Editing an antibody against a lytic transglycosylase domain

The target was a lytic transglycosylase domain-containing protein from Acidithiobacillaceae: MIPLPVCETAAAIYYHEPVIILRAIAKVEGGWRGARVQDANGTADHGLMQINSVWRPVLHREGWRMHSVQWHDCASTFVGAWILRQELNQAHNFWLGVAWYQSRNPVYGVPFAHKVYRAAQEITDGSKR

The starting antibody Fv, numbered sequentially along each chain, was: VH: EVQLVESGGGLVQPGRSLKLSCLASGSTISGYFMKWIRQAPGKGLEWVASISGNGGSTYYADTVKGRFTISRDNARNTLYLQMTSLRSEDTALYYCAADDSRRSRFFKEFWGPGTVVTVSS VL: EIVLTQSPTTMAASPGEKVTLNCLASSSVFYITWYQQKSGASPKLWIYGASTLASGVPNRFSGSGSGTSYSLAISSMEAEDVATYYCLHYSYKGYWTFGAGTKLELK

Predicted complex (target, then binder):
Amino acid sequence: MIPLPVCETAAAIYYHEPVIILRAIAKVEGGWRGARVQDANGTADHGLMQINSVWRPVLHREGWRMHSVQWHDCASTFVGAWILRQELNQAHNFWLGVAWYQSRNPVYGVPFAHKVYRAAQEITDGSKR
Amino acid sequence: EVQLVESGGGLVQPGRSLKLSCLASGSTISGYFMKWIRQAPGKGLEWVASISGNGGSTYYADTVKGRFTISRDNARNTLYLQMTSLRSEDTALYYCAADDSRRSRFFKEFWGPGTVVTVSS
Amino acid sequence: EIVLTQSPTTMAASPGEKVTLNCLASSSVFYITWYQQKSGASPKLWIYGASTLASGVPNRFSGSGSGTSYSLAISSMEAEDVATYYCLHYSYKGYWTFGAGTKLELK
Repeated sequence: MIPLPVCETAAAIYYHEPVIILRAIAKVEGGWRGARVQDANGTADHGLMQINSVWRPVLHREGWRMHSVQWHDCASTFVGAWILRQELNQAHNFWLGVAWYQSRNPVYGVPFAHKVYRAAQEITDGSKR
Repeated sequence: EVQLVESGGGLVQPGRSLKLSCLASGSTISGYFMKWIRQAPGKGLEWVASISGNGGSTYYADTVKGRFTISRDNARNTLYLQMTSLRSEDTALYYCAADDSRRSRFFKEFWGPGTVVTVSS
Repeated sequence: EIVLTQSPTTMAASPGEKVTLNCLASSSVFYITWYQQKSGASPKLWIYGASTLASGVPNRFSGSGSGTSYSLAISSMEAEDVATYYCLHYSYKGYWTFGAGTKLELK
């Protein structure tokens, strides 16, 4: 079993993302191992990184199973990082890409990006103490 | 697909009240972020008010704060705008709009055709 | 709060002409959303995330910009593009801000 911080660092390196942003996303999403949280539109969010079921067909083509994402923190972390990379590439703006991790709808994505920014600052400030 | 139809507009005197409704069909609006946007004759778009999917958060433009109240009844699939202390500058076409749900890979937005409010002596 | 200044106020273009509409924000923003409104119709979401076309928008449209300066471009004007175009900013505090609009007419 690979420790979560090792998975986070590996995913950050592999996808060229700041590890502190992946940690901040996980904190703001508030997911946990085995989580399945229903959304109003009939979809559900899975696991540590709260991976939504709308990604299921794409993840299956990429060799990921939603069960692994739900129940294994390392799989959830790698898939979350992969999703962030897809959104960063399409957004052409880092913080817009972070917003799109949660939603392309600005009423959800914009506050999410703000919360991630603050969470990342808190983690960074705590490290300086 | 969501279809939105506004109603309740009309001609009213300044200082009076009016309640607008926006009925949704084709899908439940539970969980959709909803808003009212107005457009005075020959003018641009102006945001009026917004409400979260469960109704727990409401937001108002400064020009209407304290006079207008946005609300929703998810069981009836309906959005409301209660307008009080109406002024001539509130004269506009009032649109209802719904934003797609939280976890969407695409941003989609649905608009009604609007209902006309005329505030005149 | 953010003020969006659209220019020009009115513009006319011949069929096939390149069109560029501008939106200037009073301070740096994440991105700008664009709406198209034809006469007598409701606004339509047109471009979001500064540069991503909404569903059904023809590829002749593009959006660009960052920071304070954003634009909507049409590579080759068509008659169906006659409309008023609004830029929009959504703040994390829940406020929606529209520009005053640019009216695009056929020359």

All structures and binding changes here are computed predictions, not experimental observations.

The first candidate combined heavy-chain F to Y at position 33 and D to L at 99 with light-chain Y to E at 92, and predicted binding was improved. Heavy-chain Y33 still lay against target V107, and L99 met target N105 without the old negative charge. Light-chain E92, in CDR-L3, kept its contact with target H114 and added a hydrogen bond. Either the bond or the lost charge could have helped, but no edit was isolated. This design became the parent.

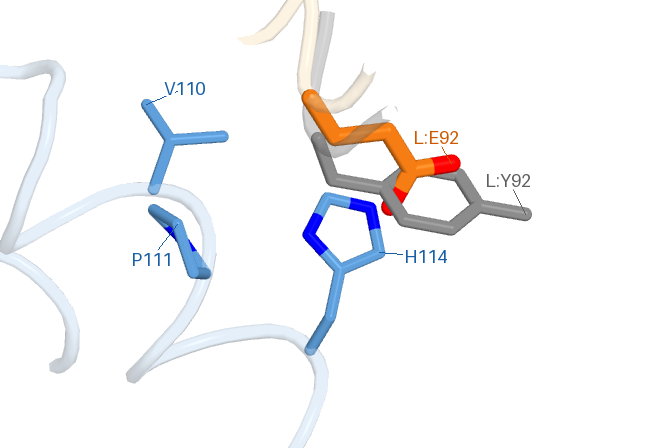
Light-chain Y to E at position 92 near target V110, P111 and H114, with the old side chain gray, the new one orange and target residues blue. Only one of the repeated predictions is pictured each time, with dashes for its possible hydrogen bonds; the description keeps to bonds found in a majority of the models.

Heavy-chain G to D at position 31, in CDR-H1, left predicted binding unchanged. Glycine had only grazed target A40 and Y108, whereas aspartate rested on A40 and hydrogen-bonded to the target's N41 backbone. The cost of partly dehydrating a carboxylate may have offset that gain. The parent was kept.

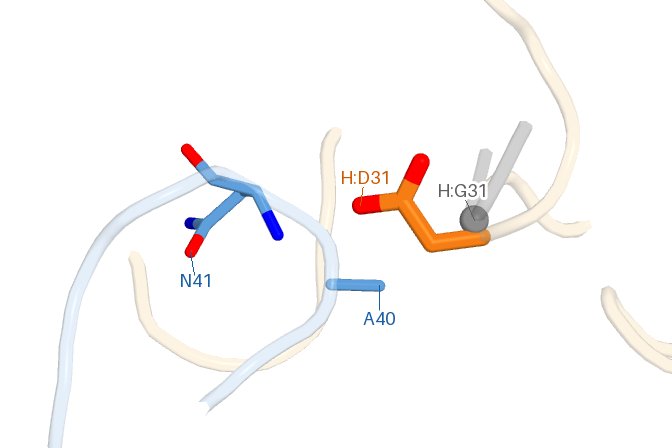
Heavy-chain G to D at position 31 beside target A40 and N41.

A candidate with heavy-chain G to F at position 31, L to F at 99, R to Q at 103 and R to K at 105 was predicted to bind much more weakly. In CDR-H3, R103 had formed salt bridges with target E29 and D45, which glutamine could not replace, and K105 held target W55 but lost V54. The new rings reached target A40 and V107, respectively, without compensating. Lost charge pairing and crowding were both possible causes, and the set was dropped.

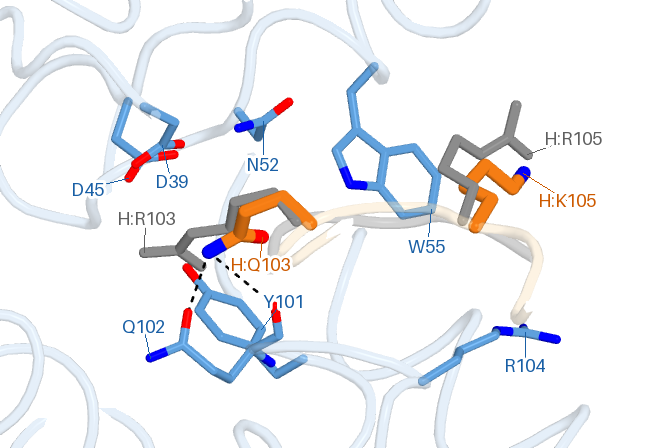
Heavy-chain R to Q at position 103 and R to K at 105, with target D39, D45, N52, W55 and R104.

Predicted binding was unchanged by heavy-chain L to M at position 99, R to S at 103 and F to L at 107, together with light-chain Y to F at 90. Serine gave up the same salt bridges and retained only target N52, so they were not indispensable in this setting. Heavy-chain M99 added target P106, L107 still covered target R104 to P106, and light-chain F90 lost target V110. Gains and losses may have cancelled, and the parent stayed.

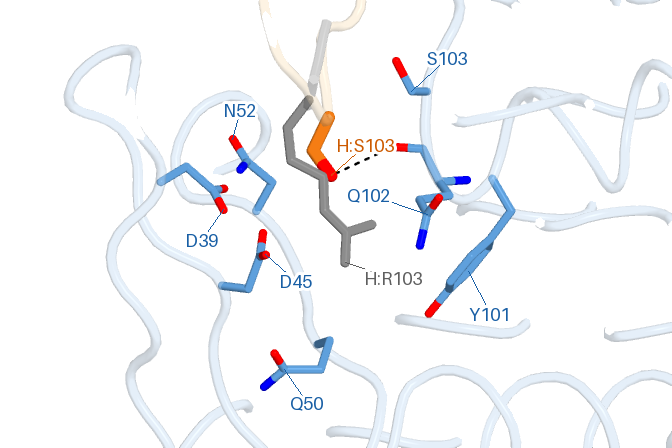
Heavy-chain R to S at position 103 among target D45, Q50, N52 and Q102.

Heavy-chain S to V at position 101 and S to F at 104, with light-chain Y to G at 90, were predicted to diminish binding sharply. Valine could not keep serine's hydrogen bond to target N41, and F104 scarcely reached the target. Light-chain G90 abandoned the nonpolar patch of target P106, V107 and V110, probably leaving a gap where the ring had been. None of these edits was kept.

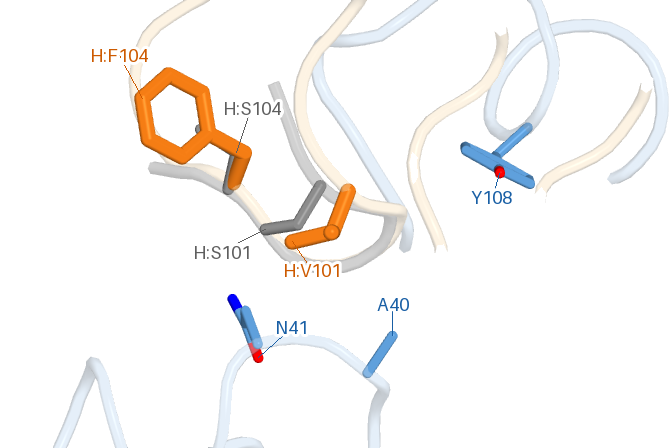
Heavy-chain S to V at position 101 and S to F at 104, with target A40, N41 and Y108.

With heavy-chain D to I at position 100, R to F at 105 and F to Y at 106, plus light-chain E to S at 92, predicted binding held steady. Heavy-chain F105 lay on target V54 and W55 as arginine had, suggesting that this helix mainly needed nonpolar contact. Heavy-chain Y106 remained peripheral. Hydrogen bonds disappeared between heavy-chain position 100 and target N105, and between light-chain position 92 and target H114, without a net penalty. The parent remained.

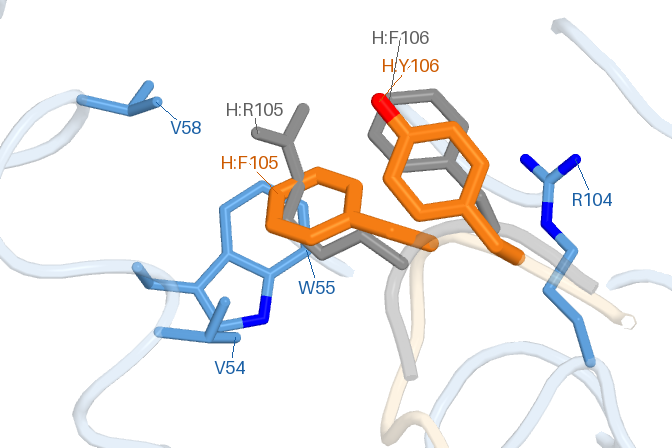
Heavy-chain R to F at position 105 and F to Y at 106, with target V54, W55, V58 and R104.

The next candidate carried heavy-chain R to N at position 102 and S to I at 104, with light-chain F to D at 30 and Y to Q at 48. It was predicted to bind far more weakly and was discarded. Its placement on the target was too uncertain to read new contacts. In the parent, heavy-chain R102 had paired with target D39 and D45, light-chain F30 had covered target W95, V110 and A113, and framework Y48 had met target W100 and R104. Removing a charge and two aromatic rings together plausibly took away too much support.

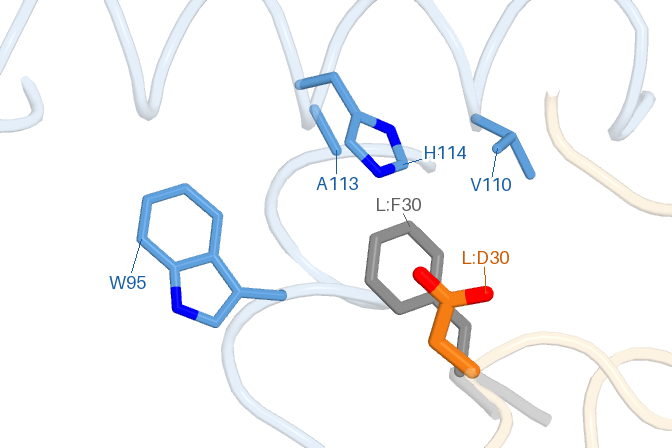
Light-chain F to D at position 30, overlaid on the parent's pose, near target W95, V110, A113 and H114.

Heavy-chain R to K at position 105, alone, made no real difference to predicted binding. Lysine preserved the contacts with target V54 and W55 and the backbone hydrogen bond to target R104, presumably because its aliphatic stem served equally well. It was not adopted, but seemed an unlikely sole cause of the third candidate's decline.

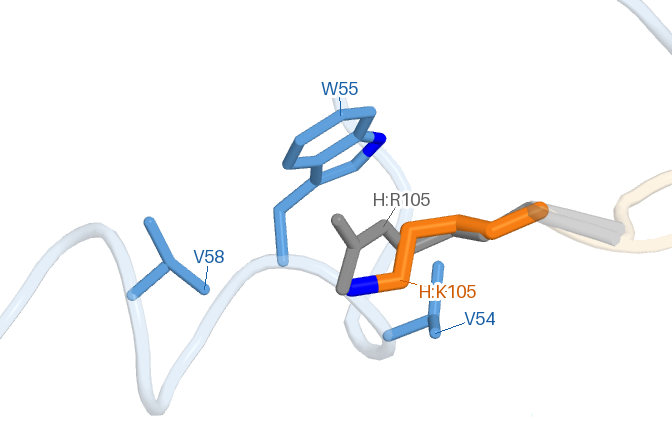
Heavy-chain R to K at position 105 against target V54, W55 and V58.

Heavy-chain D to N at position 100 was predicted to boost binding. Both residues made a backbone hydrogen bond to target N105, while heavy-chain R105 lost its bond to target R104, so the contacts did not explain the gain. A neutral amide might be easier to accommodate here than a carboxylate, although neutral isoleucine had brought no gain in its combination. This candidate became the parent.

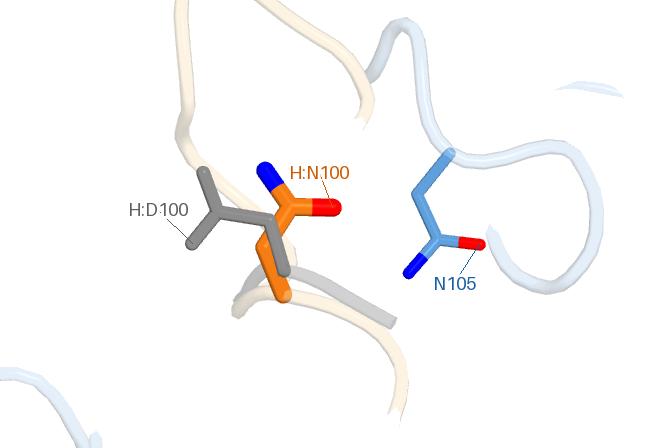
Heavy-chain D to N at position 100 beside target N105.

Heavy-chain T to S at position 28, N to D at 100, R to K at 102 and F to V at 106 together left predicted binding about level. K102 lost the salt bridge to target D39 but kept target Q102 and Y108 and the backbone bond to target S103. Positions 28 and 106 made little or no contact. Since restoring aspartate undid a favorable edit, the others may have compensated. The parent was retained.

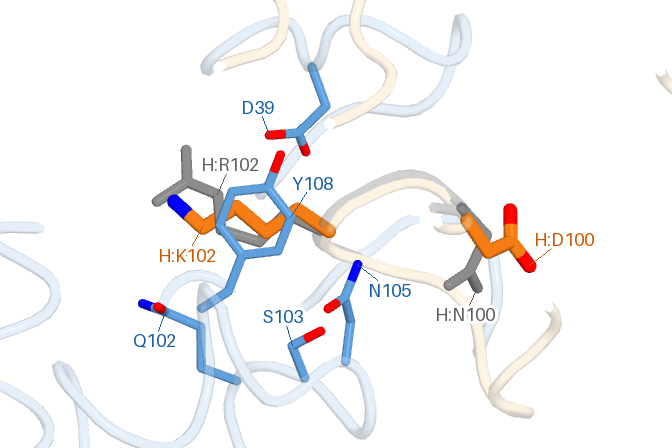
Heavy-chain R to K at position 102 and N to D at 100, with target D39, Q102, S103, N105 and Y108.

Predicted binding was greatly reduced by heavy-chain L to W at position 99 and R to Y at 102, with light-chain T to I at 52 and E to Y at 92. Heavy-chain W99 spread over target N105 to V107, and Y102 exchanged the salt bridge to target D39 for a hydrogen bond to target Q102. Light-chain I52 gained target W100 and Y92 gained V110, but light-chain F30, Y90 and W96 each lost some contact. The added bulk may have displaced these neighbors, and the set was dropped.

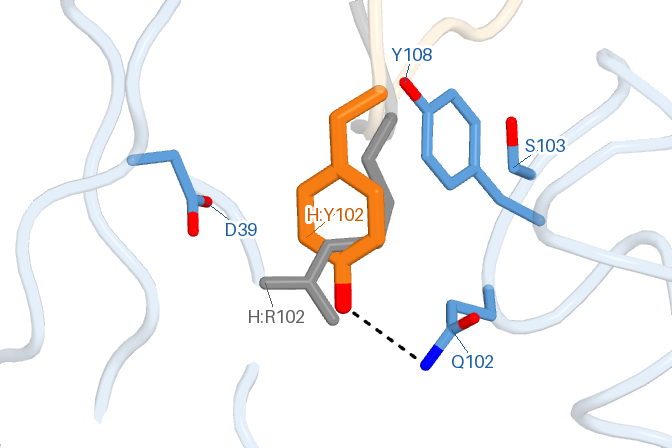
Heavy-chain R to Y at position 102 among target D39, Q102, S103 and Y108.

A candidate with heavy-chain G to T at position 31 and light-chain Y to Q at 48 and Y to K at 90 was predicted to bind much more weakly. Heavy-chain T31 picked up target A40. Light-chain Q48 kept target W100 and bonded to the R104 backbone, but no longer lay against that arginine. Light-chain K90 lost target V110 and brought a charge to the nonpolar patch at P106 and V107, a likely poor match. The parent stood.

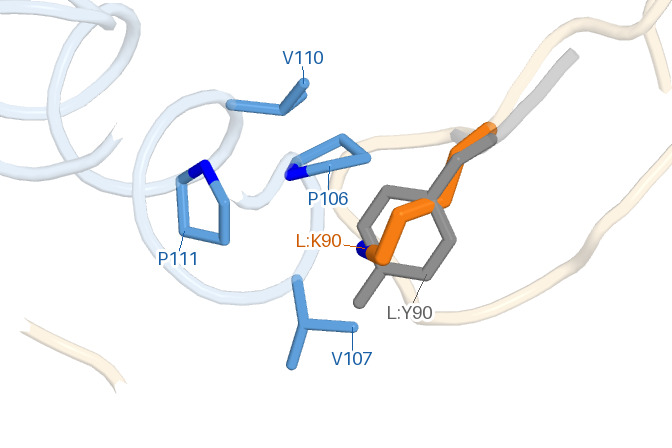
Light-chain Y to K at position 90 near target P106, V107, V110 and P111.

Light-chain Y to W at position 31, in CDR-L1, gave essentially unchanged predicted binding. Tyrosine had contacted target L96, while tryptophan also reached A99, W100, R104 to P106 and V110. However, light-chain F30 lost target V110 and Y48 lost its hydrogen bond to target R104. The larger ring seemed to gain at its neighbors' expense and was not kept.

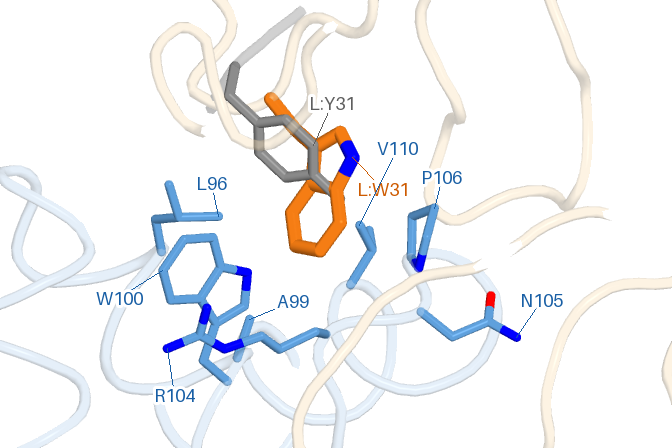
Light-chain Y to W at position 31 against target L96, A99, W100, P106 and V110.

Heavy-chain R to K at position 102 and F to V at 106, now with light-chain A to T at 50 and W to F at 96, yielded a candidate predicted to bind more tightly. Heavy-chain K102 again kept target Q102, S103 and Y108 without the D39 salt bridge. Light-chain F96 held target V107 but released P106, while heavy-chain V106 and light-chain T50 contributed little or no contact. These contacts did not account for the gain. The heavy-chain pair had earlier given no net change alongside D100, so keeping N100 or the light-chain edits may have mattered. This became the parent.

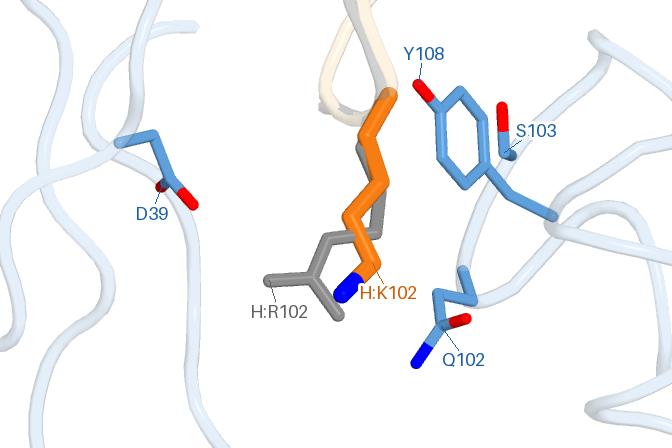
Heavy-chain R to K at position 102 with target D39, Q102, S103 and Y108.

Predicted binding was reduced with heavy-chain K to G at position 102 and R to I at 105, plus light-chain Y to F at both 48 and 90. Heavy-chain I105 and both light-chain phenylalanines preserved their contacts. G102 kept the backbone bond to target S103 but lost target Q102 and Y108, and neighboring S101 let go of target N41. Glycine may have loosened the loop, though it was not tested alone. The parent was kept.

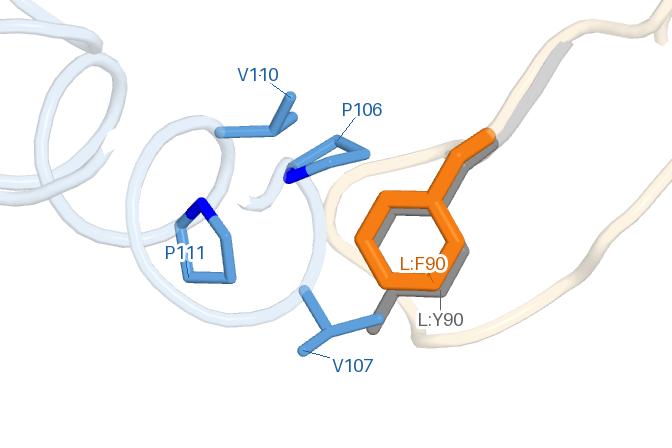
Light-chain Y to F at position 90 against target P106, V107, V110 and P111.

Heavy-chain L to F at position 99, S to L at 101 and K to R at 102, with light-chain Y to R at 31, were predicted to diminish binding greatly. Heavy-chain R102 recovered the salt bridge to target D39, but L101 could not hydrogen-bond to target N41, and R103 lost its backbone bond there. Heavy-chain F99 added no new partners, and light-chain R31 lost target P106. As before, an aromatic at heavy-chain 99 and a nonpolar residue at 101 accompanied a steep decline. The set was dropped.

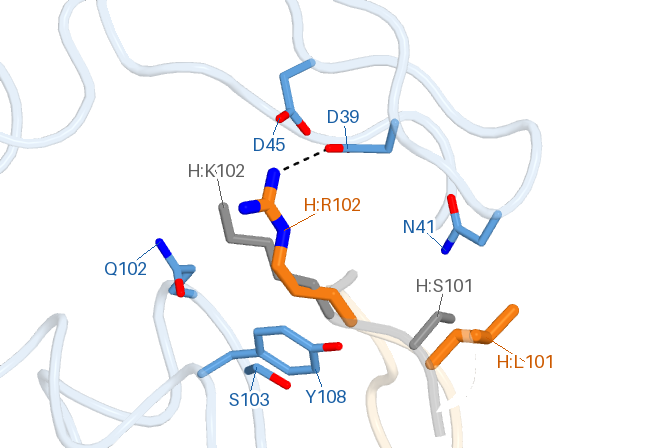
Heavy-chain K to R at position 102 and S to L at 101, with target D39, N41, D45, Q102 and Y108.

The best design was therefore the standing parent, with heavy-chain Y33, L99, N100, K102 and V106 and light-chain T50, E92 and F96. It had a confidently modelled interface and was predicted to bind much more tightly than the start: VH: EVQLVESGGGLVQPGRSLKLSCLASGSTISGYYMKWIRQAPGKGLEWVASISGNGGSTYYADTVKGRFTISRDNARNTLYLQMTSLRSEDTALYYCAALNSKRSRVFKEFWGPGTVVTVSS VL: EIVLTQSPTTMAASPGEKVTLNCLASSSVFYITWYQQKSGASPKLWIYGTSTLASGVPNRFSGSGSGTSYSLAISSMEAEDVATYYCLHYSEKGYFTFGAGTKLELK

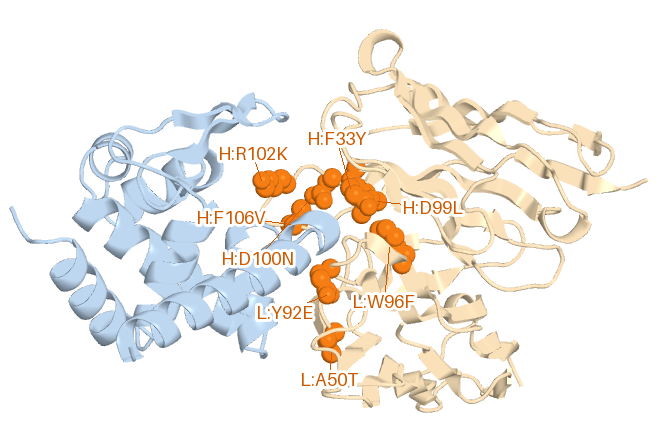
The final complex, with the target pale blue, the binder pale orange and side chains that differ from the start as orange spheres.

The predictions favored aromatic cover of the target's nonpolar surface: light-chain F30 and Y31 around target W95, L96 and V110, Y48 against W100 and R104, and Y90 over P106, V107 and V110, with heavy-chain Y33 and light-chain F96 also meeting V107. In CDR-H3, they favored a flexible nonpolar residue at 99, asparagine at 100, serine at 101 bonding to target N41, and a long basic side chain at 102 along target Y108. Heavy-chain R103 paired with target E29 and D45, although serine was tolerated in one combination. Heavy-chain positions 105 and 107 accepted alternatives that maintained contact with target V54 and W55 and with R104 to P106, respectively.

The predictions argued against aromatics at heavy-chain 99, nonpolar replacements at 101, and removing the rings at light-chain 30, 48 or 90, though all of that evidence came from combined edits. Extra contacts alone, as at position 31 of either chain, did not improve predicted binding.